User: Which surface of the putative N-acetyltransferase YafP from Nereida does this minibinder cover?

Target: MIKIKNIEDADATGCYDVFYRAIHEGARPAYSAPQRHAWAPFKEMPVGFANALQAPCALMAITDQIVGFITVLQDGYLDLLFVAPDHHRQGVATALYQSALLQTKGPLYTEASHLSRPFFLHHGWREITPQRLEKRGVWMTNFVMELSR

Starting binder: SEIERIRRQLENIVRQFEQALGKGMSLEFLFNLKRRQLGRLLEEFIEEHPEFFPEFRRLLPRYMEELERIFEEAERRR

Here is the predicted structure of the unmutated complex.
Amino acid sequence: MIKIKNIEDADATGCYDVFYRAIHEGARPAYSAPQRHAWAPFKEMPVGFANALQAPCALMAITDQIVGFITVLQDGYLDLLFVAPDHHRQGVATALYQSALLQTKGPLYTEASHLSRPFFLHHGWREITPQRLEKRGVWMTNFVMELSR
Amino acid sequence: SEIERIRRQLENIVRQFEQALGKGMSLEFLFNLKRRQLGRLLEEFIEEHPEFFPEFRRLLPRYMEELERIFEEAERRR
Repeated sequence: MIKIKNIEDADATGCYDVFYRAIHEGARPAYSAPQRHAWAPFKEMPVGFANALQAPCALMAITDQIVGFITVLQDGYLDLLFVAPDHHRQGVATALYQSALLQTKGPLYTEASHLSRPFFLHHGWREITPQRLEKRGVWMTNFVMELSR
Repeated sequence: SEIERIRRQLENIVRQFEQALGKGMSLEFLFNLKRRQLGRLLEEFIEEHPEFFPEFRRLLPRYMEELERIFEEAERRR
């Protein structure tokens, strides 16, 4: 049974473990090892990660452990959506997303990865434009996407 | 140099803002997105290169002002 709860300060390390594994294990089909390292270079939670969880909408998915989380900022920016790679295709991302929709209002926007882009398209988001960015010396592509509601 | 690399990345963010105008995204959302990208880039760079902190104090307001100028011009055209 997946339960959705608000993220508390004590949950930050668990959320970071999901983030790190989602990138280094889960993103292998779409991102090279240098790209994954540039995206998540630190095995230990960096100082700034806990601050990223201080959003007005910050939810985690729990089974016997934290298996996913989502953050949405005040202006409708969906900043983070990550699911542990061993829990893919079990409805975790959908549960997080649907709960976040209930807690937020108005249009939303995000910068989707190659992996999350199909998820957002499936849920009615529109792709505005791909964009290339350089992160720690490594070029990556993401996708600006918007949900009108 | 590292400074030249960061300047090119900052200029790319500004160029992307200009190029995305009129593509259907809310002007306010696009502006906030680009400000966020600029802030993240500079924070990451100063983390790796604290020796360039004086240059960052000069670069941040310059590029924030450039984004604001573009936003205000686009707002007047609406």

Model: Mainly strands and adjoining loops, where the target's Tyr77, Tyr109 and Val144 lie among charged residues such as Asp75, Glu111 and Arg136. Two binder helices and their connecting loop rest there. All structures and outcomes here are computed, not measured. Each candidate makes one replacement in the parent, the best design so far.

User: Binder Leu33, in the second helix, packs against the target's Tyr109, Glu111 and Val144. Does phenylalanine in its place make a stronger predicted partner?

Model: No, a weaker one. The ring meets Tyr77 and Val144 instead, and binder Arg36 loses its hydrogen bond to Tyr109, suggesting that the bulk disturbs its neighbours.

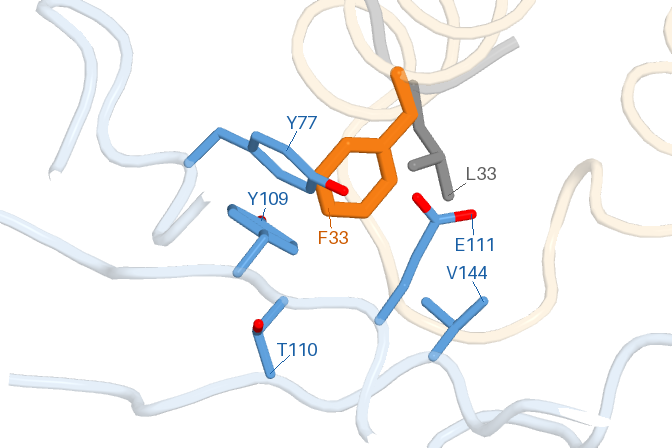
Phenylalanine (orange) in place of Leu33 (gray), with target Tyr77, Tyr109, Glu111 and Val144 (blue). Dashes in these pictures mark polar contacts in a single prediction; the text counts only contacts that most of the models share.

User: Nearby Arg36 lies against target Leu73 and Tyr77, pairs with Asp75 and hydrogen-bonds to Tyr109. What happens to predicted affinity with isoleucine there?

Model: It falls. Isoleucine keeps the packing but makes neither polar bond, which probably explains the loss.

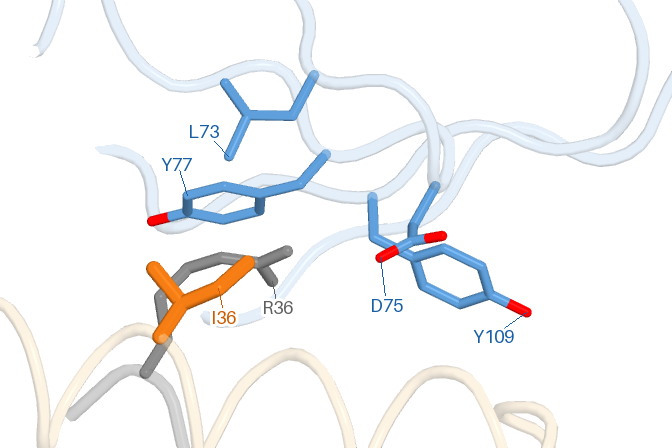
Isoleucine in place of Arg36, with target Leu73, Asp75, Tyr77 and Tyr109.

User: Asn32, on the same helix, grazes target Asp75 and Tyr109. Is the computed effect of histidine positive, negative or null?

Model: Negative. Histidine grazes the same pair, so the contacts leave the drop unexplained.

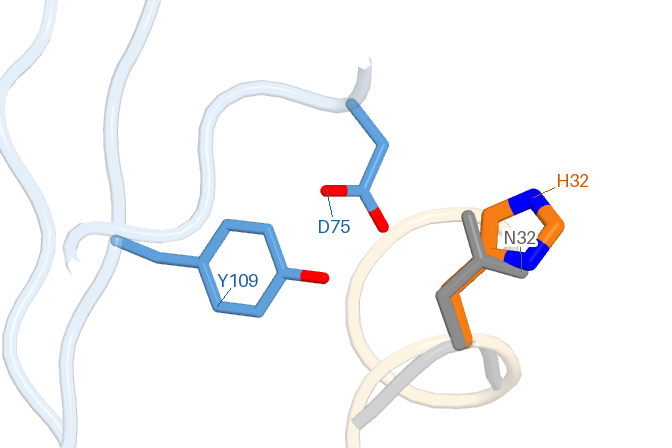
Histidine in place of Asn32, with target Asp75 and Tyr109.

User: Further along, Arg40 forms a salt bridge with target Glu111. With tyrosine there, is predicted binding up, down or flat?

Model: Far down, with no reliable bound arrangement to inspect. Losing a positive charge beside acidic residues is a plausible cause.

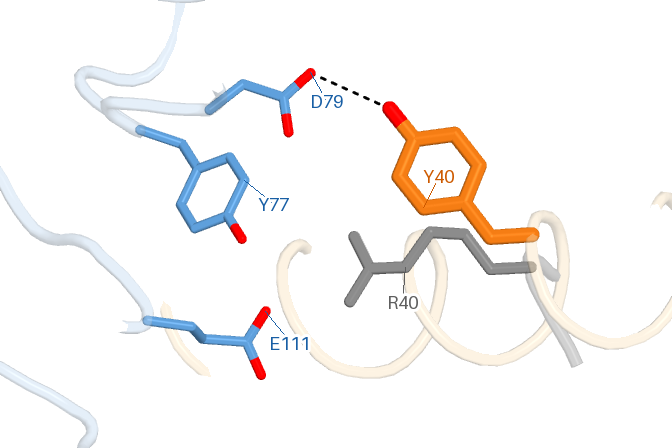
Tyrosine in place of Arg40, with target Tyr77, Asp79 and Glu111.

User: Back to Leu33, against target Tyr109, Glu111 and Val144. Does isoleucine make a stronger modelled partner?

Model: No, an equivalent one, so leucine stays. Isoleucine reaches the same residues, suggesting that an aliphatic chain of this size fits.

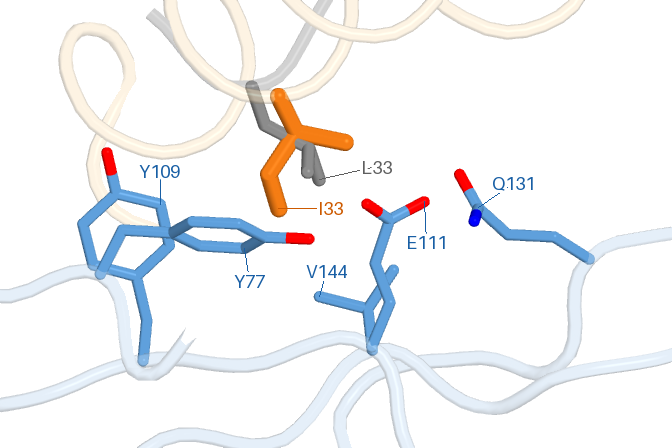
Isoleucine in place of Leu33, with target Tyr109, Glu111 and Val144.

User: Arg5, in the first helix, just brushes target Glu134. What does phenylalanine do to expected affinity?

Model: Affinity falls. The ring packs on Glu134, perhaps a poor match for a charged side chain.

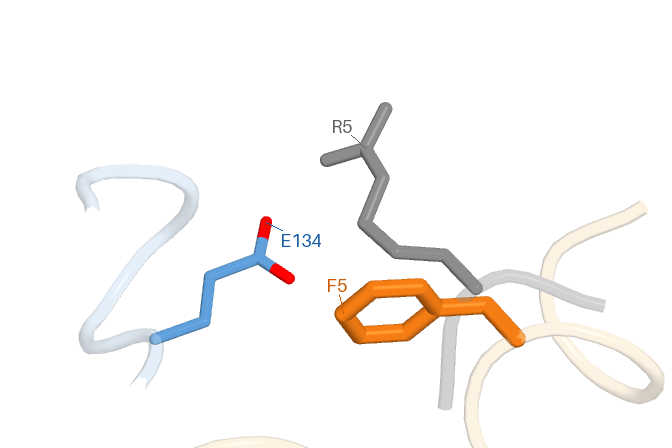
Phenylalanine in place of Arg5, with target Glu134.

User: And is the predicted effect of asparagine in place of Arg5 positive, negative or null?

Model: Null, and arginine stays. Asparagine makes no lasting target contact, so phenylalanine's cost probably comes from the ring more than from the missing charge.

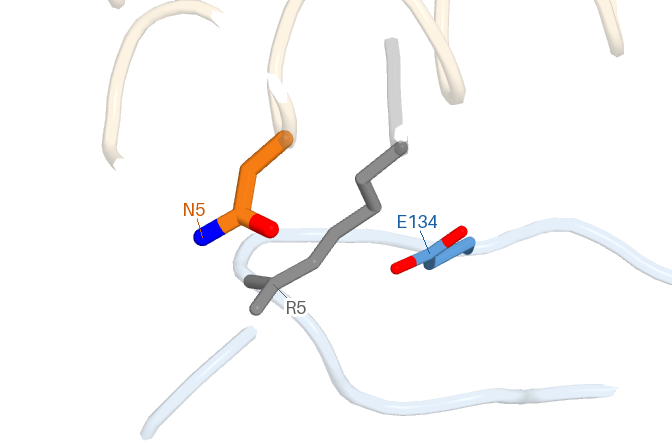
Asparagine in place of Arg5, with target Glu134.

User: Gly24, in the connecting loop, skims target Arg126 and Glu146. Does phenylalanine send computed binding up, down or leave it flat?

Model: Flat. The ring settles on target Ile128 while binder Met25 loses that contact, apparently an even trade.

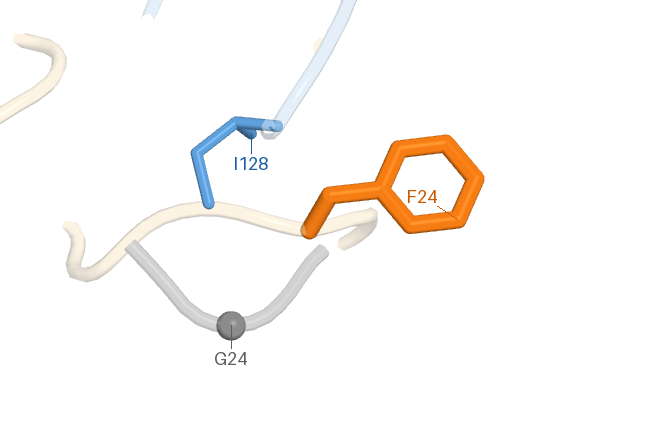
Phenylalanine in place of Gly24, with target Ile128.

User: Met25 itself rests on target Tyr109, Ile128 and Val144. Does isoleucine give a stronger predicted partner?

Model: No, a comparable one. It keeps only Ile128, so methionine's longer reach seems dispensable. The parent is still the starting design.

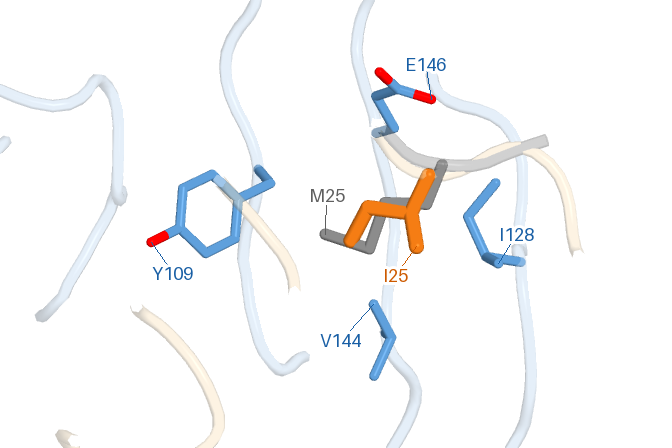
Isoleucine in place of Met25, with target Tyr109, Ile128 and Val144.

User: Phe29, in the second helix, packs on target Pro107 and Tyr109. What happens to modelled affinity with lysine?

Model: It rises, and this candidate becomes the parent. Lysine keeps both contacts and hydrogen-bonds to the backbone of target Asp75. Its hydrocarbon stem probably stands in for the ring while its tip adds a polar anchor.

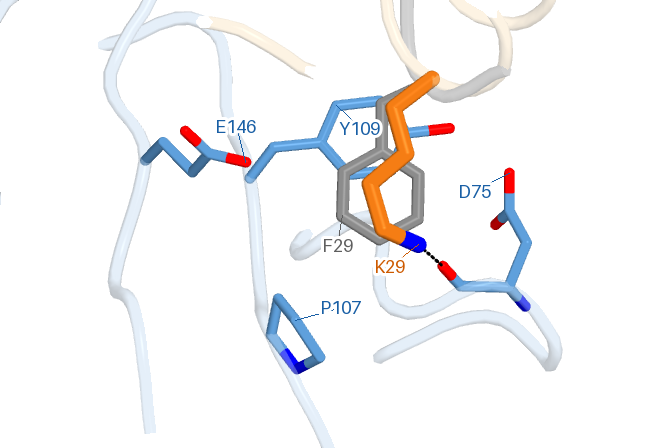
Lysine in place of Phe29, with target Asp75, Pro107 and Tyr109.

User: Gln16, in the first helix, hydrogen-bonds to the backbone of target Arg132. Is asparagine's predicted effect positive, negative or null?

Model: Strongly positive, and Asn16 joins Lys29 in the parent. It keeps the bond and packs on target Gln131. Binder Arg5, Asn12 and Lys23 gain contacts with Arg136, Trp139 and Thr129 respectively, though the second helix loses some, including Arg36's bond to Tyr109. The shorter amide may let the first helix sit closer.

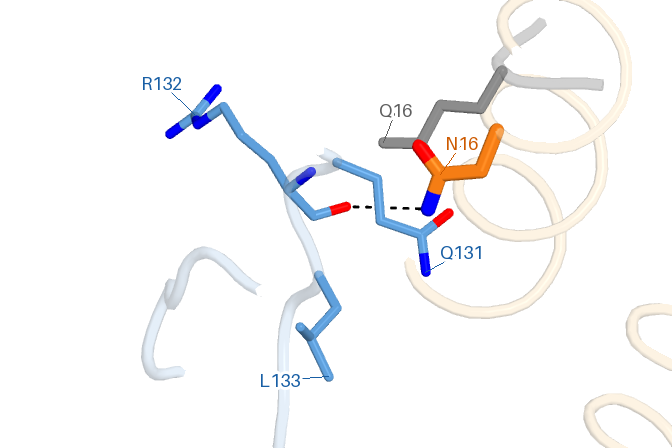
Asparagine in place of Gln16, with target Gln131, Arg132 and Leu133.

User: Lys34, in the second helix, now pairs with target Glu111 and hydrogen-bonds to Gln131. With glutamate, is expected binding up, down or flat?

Model: Flat, so lysine stays. Both bonds go, leaving a faint touch on Gln131. New first-helix contacts with target Trp139 and Glu134 may compensate.

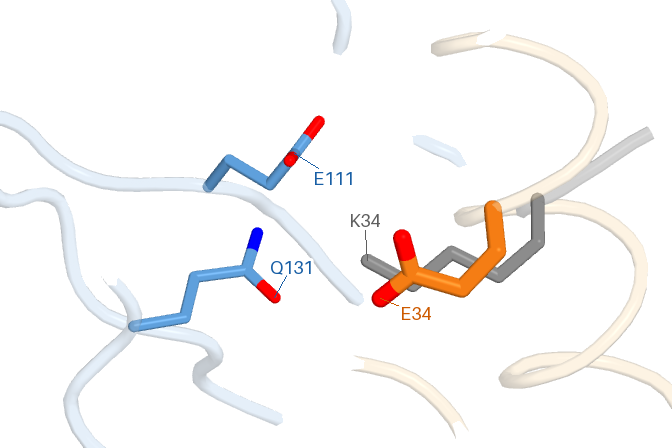
Glutamate in place of Lys34, with target Glu111 and Gln131.

User: A turn along, Gln37 hydrogen-bonds to target Glu111. Does asparagine make a stronger computed partner?

Model: Yes, and this is the new parent. The bond persists, binder Arg36 regains Tyr109, and binder Gln9 bonds to the backbone of Glu134, though Lys34 loses its salt bridge. Shortening this amide may seat both helices better.

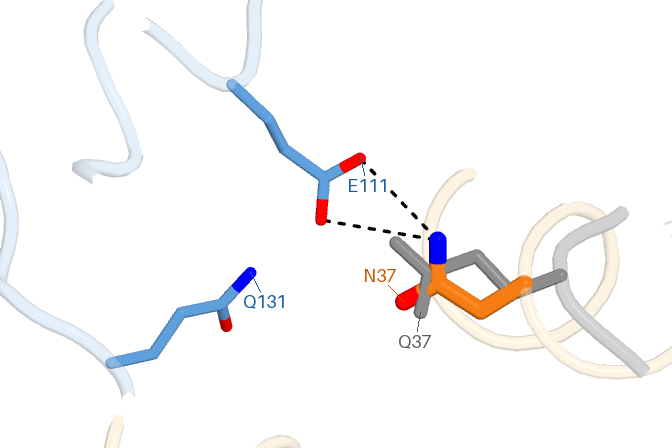
Asparagine in place of Gln37, with target Glu111 and Gln131.

User: Leu41, on that helix, has no lasting target contact. What happens to predicted affinity with alanine?

Model: It holds steady, and leucine stays. Alanine makes no lasting contact either, so the position probably matters little to the interface.

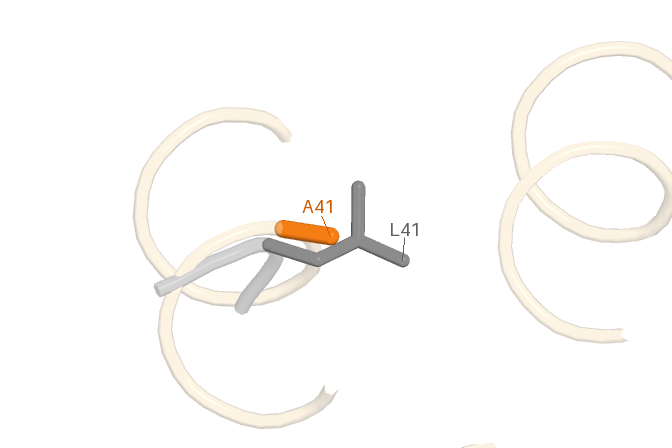
Alanine in place of Leu41, with no target residue close enough to draw.

User: Arg36 again engages target Leu73, Asp75, Tyr77 and Tyr109. Is serine's modelled effect positive, negative or null?

Model: Strongly negative, and no dependable complex emerges. Serine is presumably too short even for the packing that isoleucine preserved, and it also lacks the charge.

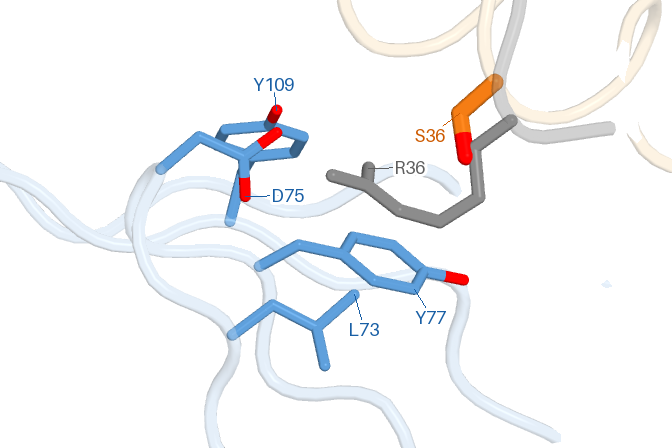
Serine in place of Arg36, with target Leu73, Asp75, Tyr77 and Tyr109.

User: In this parent, Leu33 touches target Tyr77, Tyr109, Glu111 and Val144. With isoleucine, is predicted binding up, down or flat?

Model: Flat, so leucine stays. Isoleucine gives up Val144 and binder Arg36 loses its Tyr109 bond, but gains elsewhere, including Lys34's salt bridge to Glu111, may balance that.

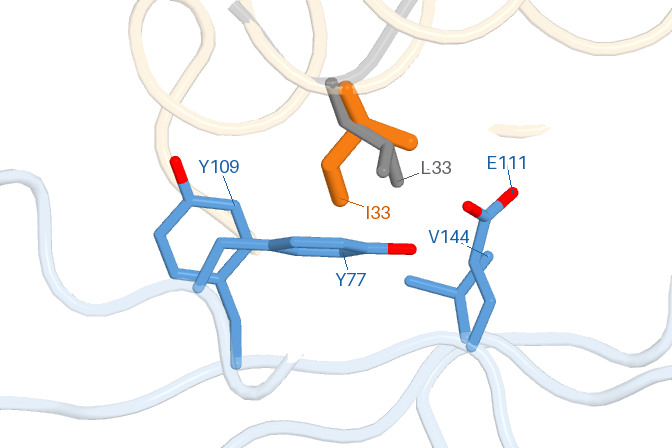
Isoleucine in place of Leu33, with target Tyr77, Tyr109, Glu111 and Val144.

User: Which design comes out best overall?

Model: The one with lysine in place of Phe29 and asparagine in place of both Gln16 and Gln37. It is predicted to bind far better than the start, with a confidently modelled interface.

Final binder: SEIERIRRQLENIVRNFEQALGKGMSLEKLFNLKRRNLGRLLEEFIEEHPEFFPEFRRLLPRYMEELERIFEEAERRR

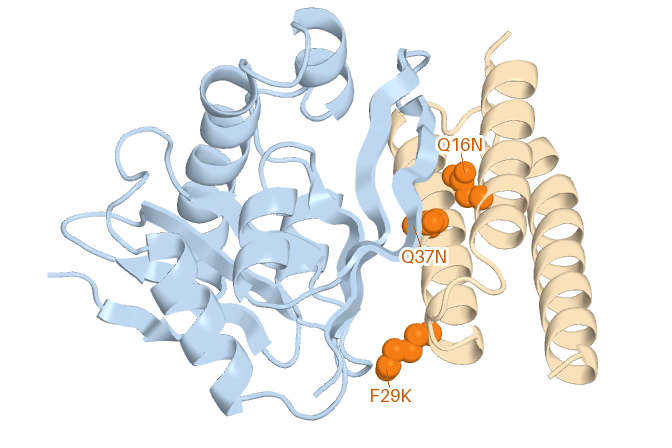
The final complex, with the target pale blue, the binder pale orange and the changed side chains as orange spheres.

User: What does this target want from a binder?

Model: The predictions favor long, positive side chains facing its acidic residues. Binder Arg36 both packs and pairs with target Asp75, while Arg40 ends up paired with Asp79. Lysine suits position 29, lying on target Tyr109 and reaching Asp75's backbone. Short amides suit positions 16 and 37, bonding to the target's Arg132 backbone and Glu111 respectively. Position 33 takes leucine or isoleucine against the target's tyrosines.

Binder positions 24, 25, 34 and 41 tolerate the replacements tried. The predictions argue against giving up Arg36 or Arg40, against phenylalanine at 5 or 33, and against histidine at 32.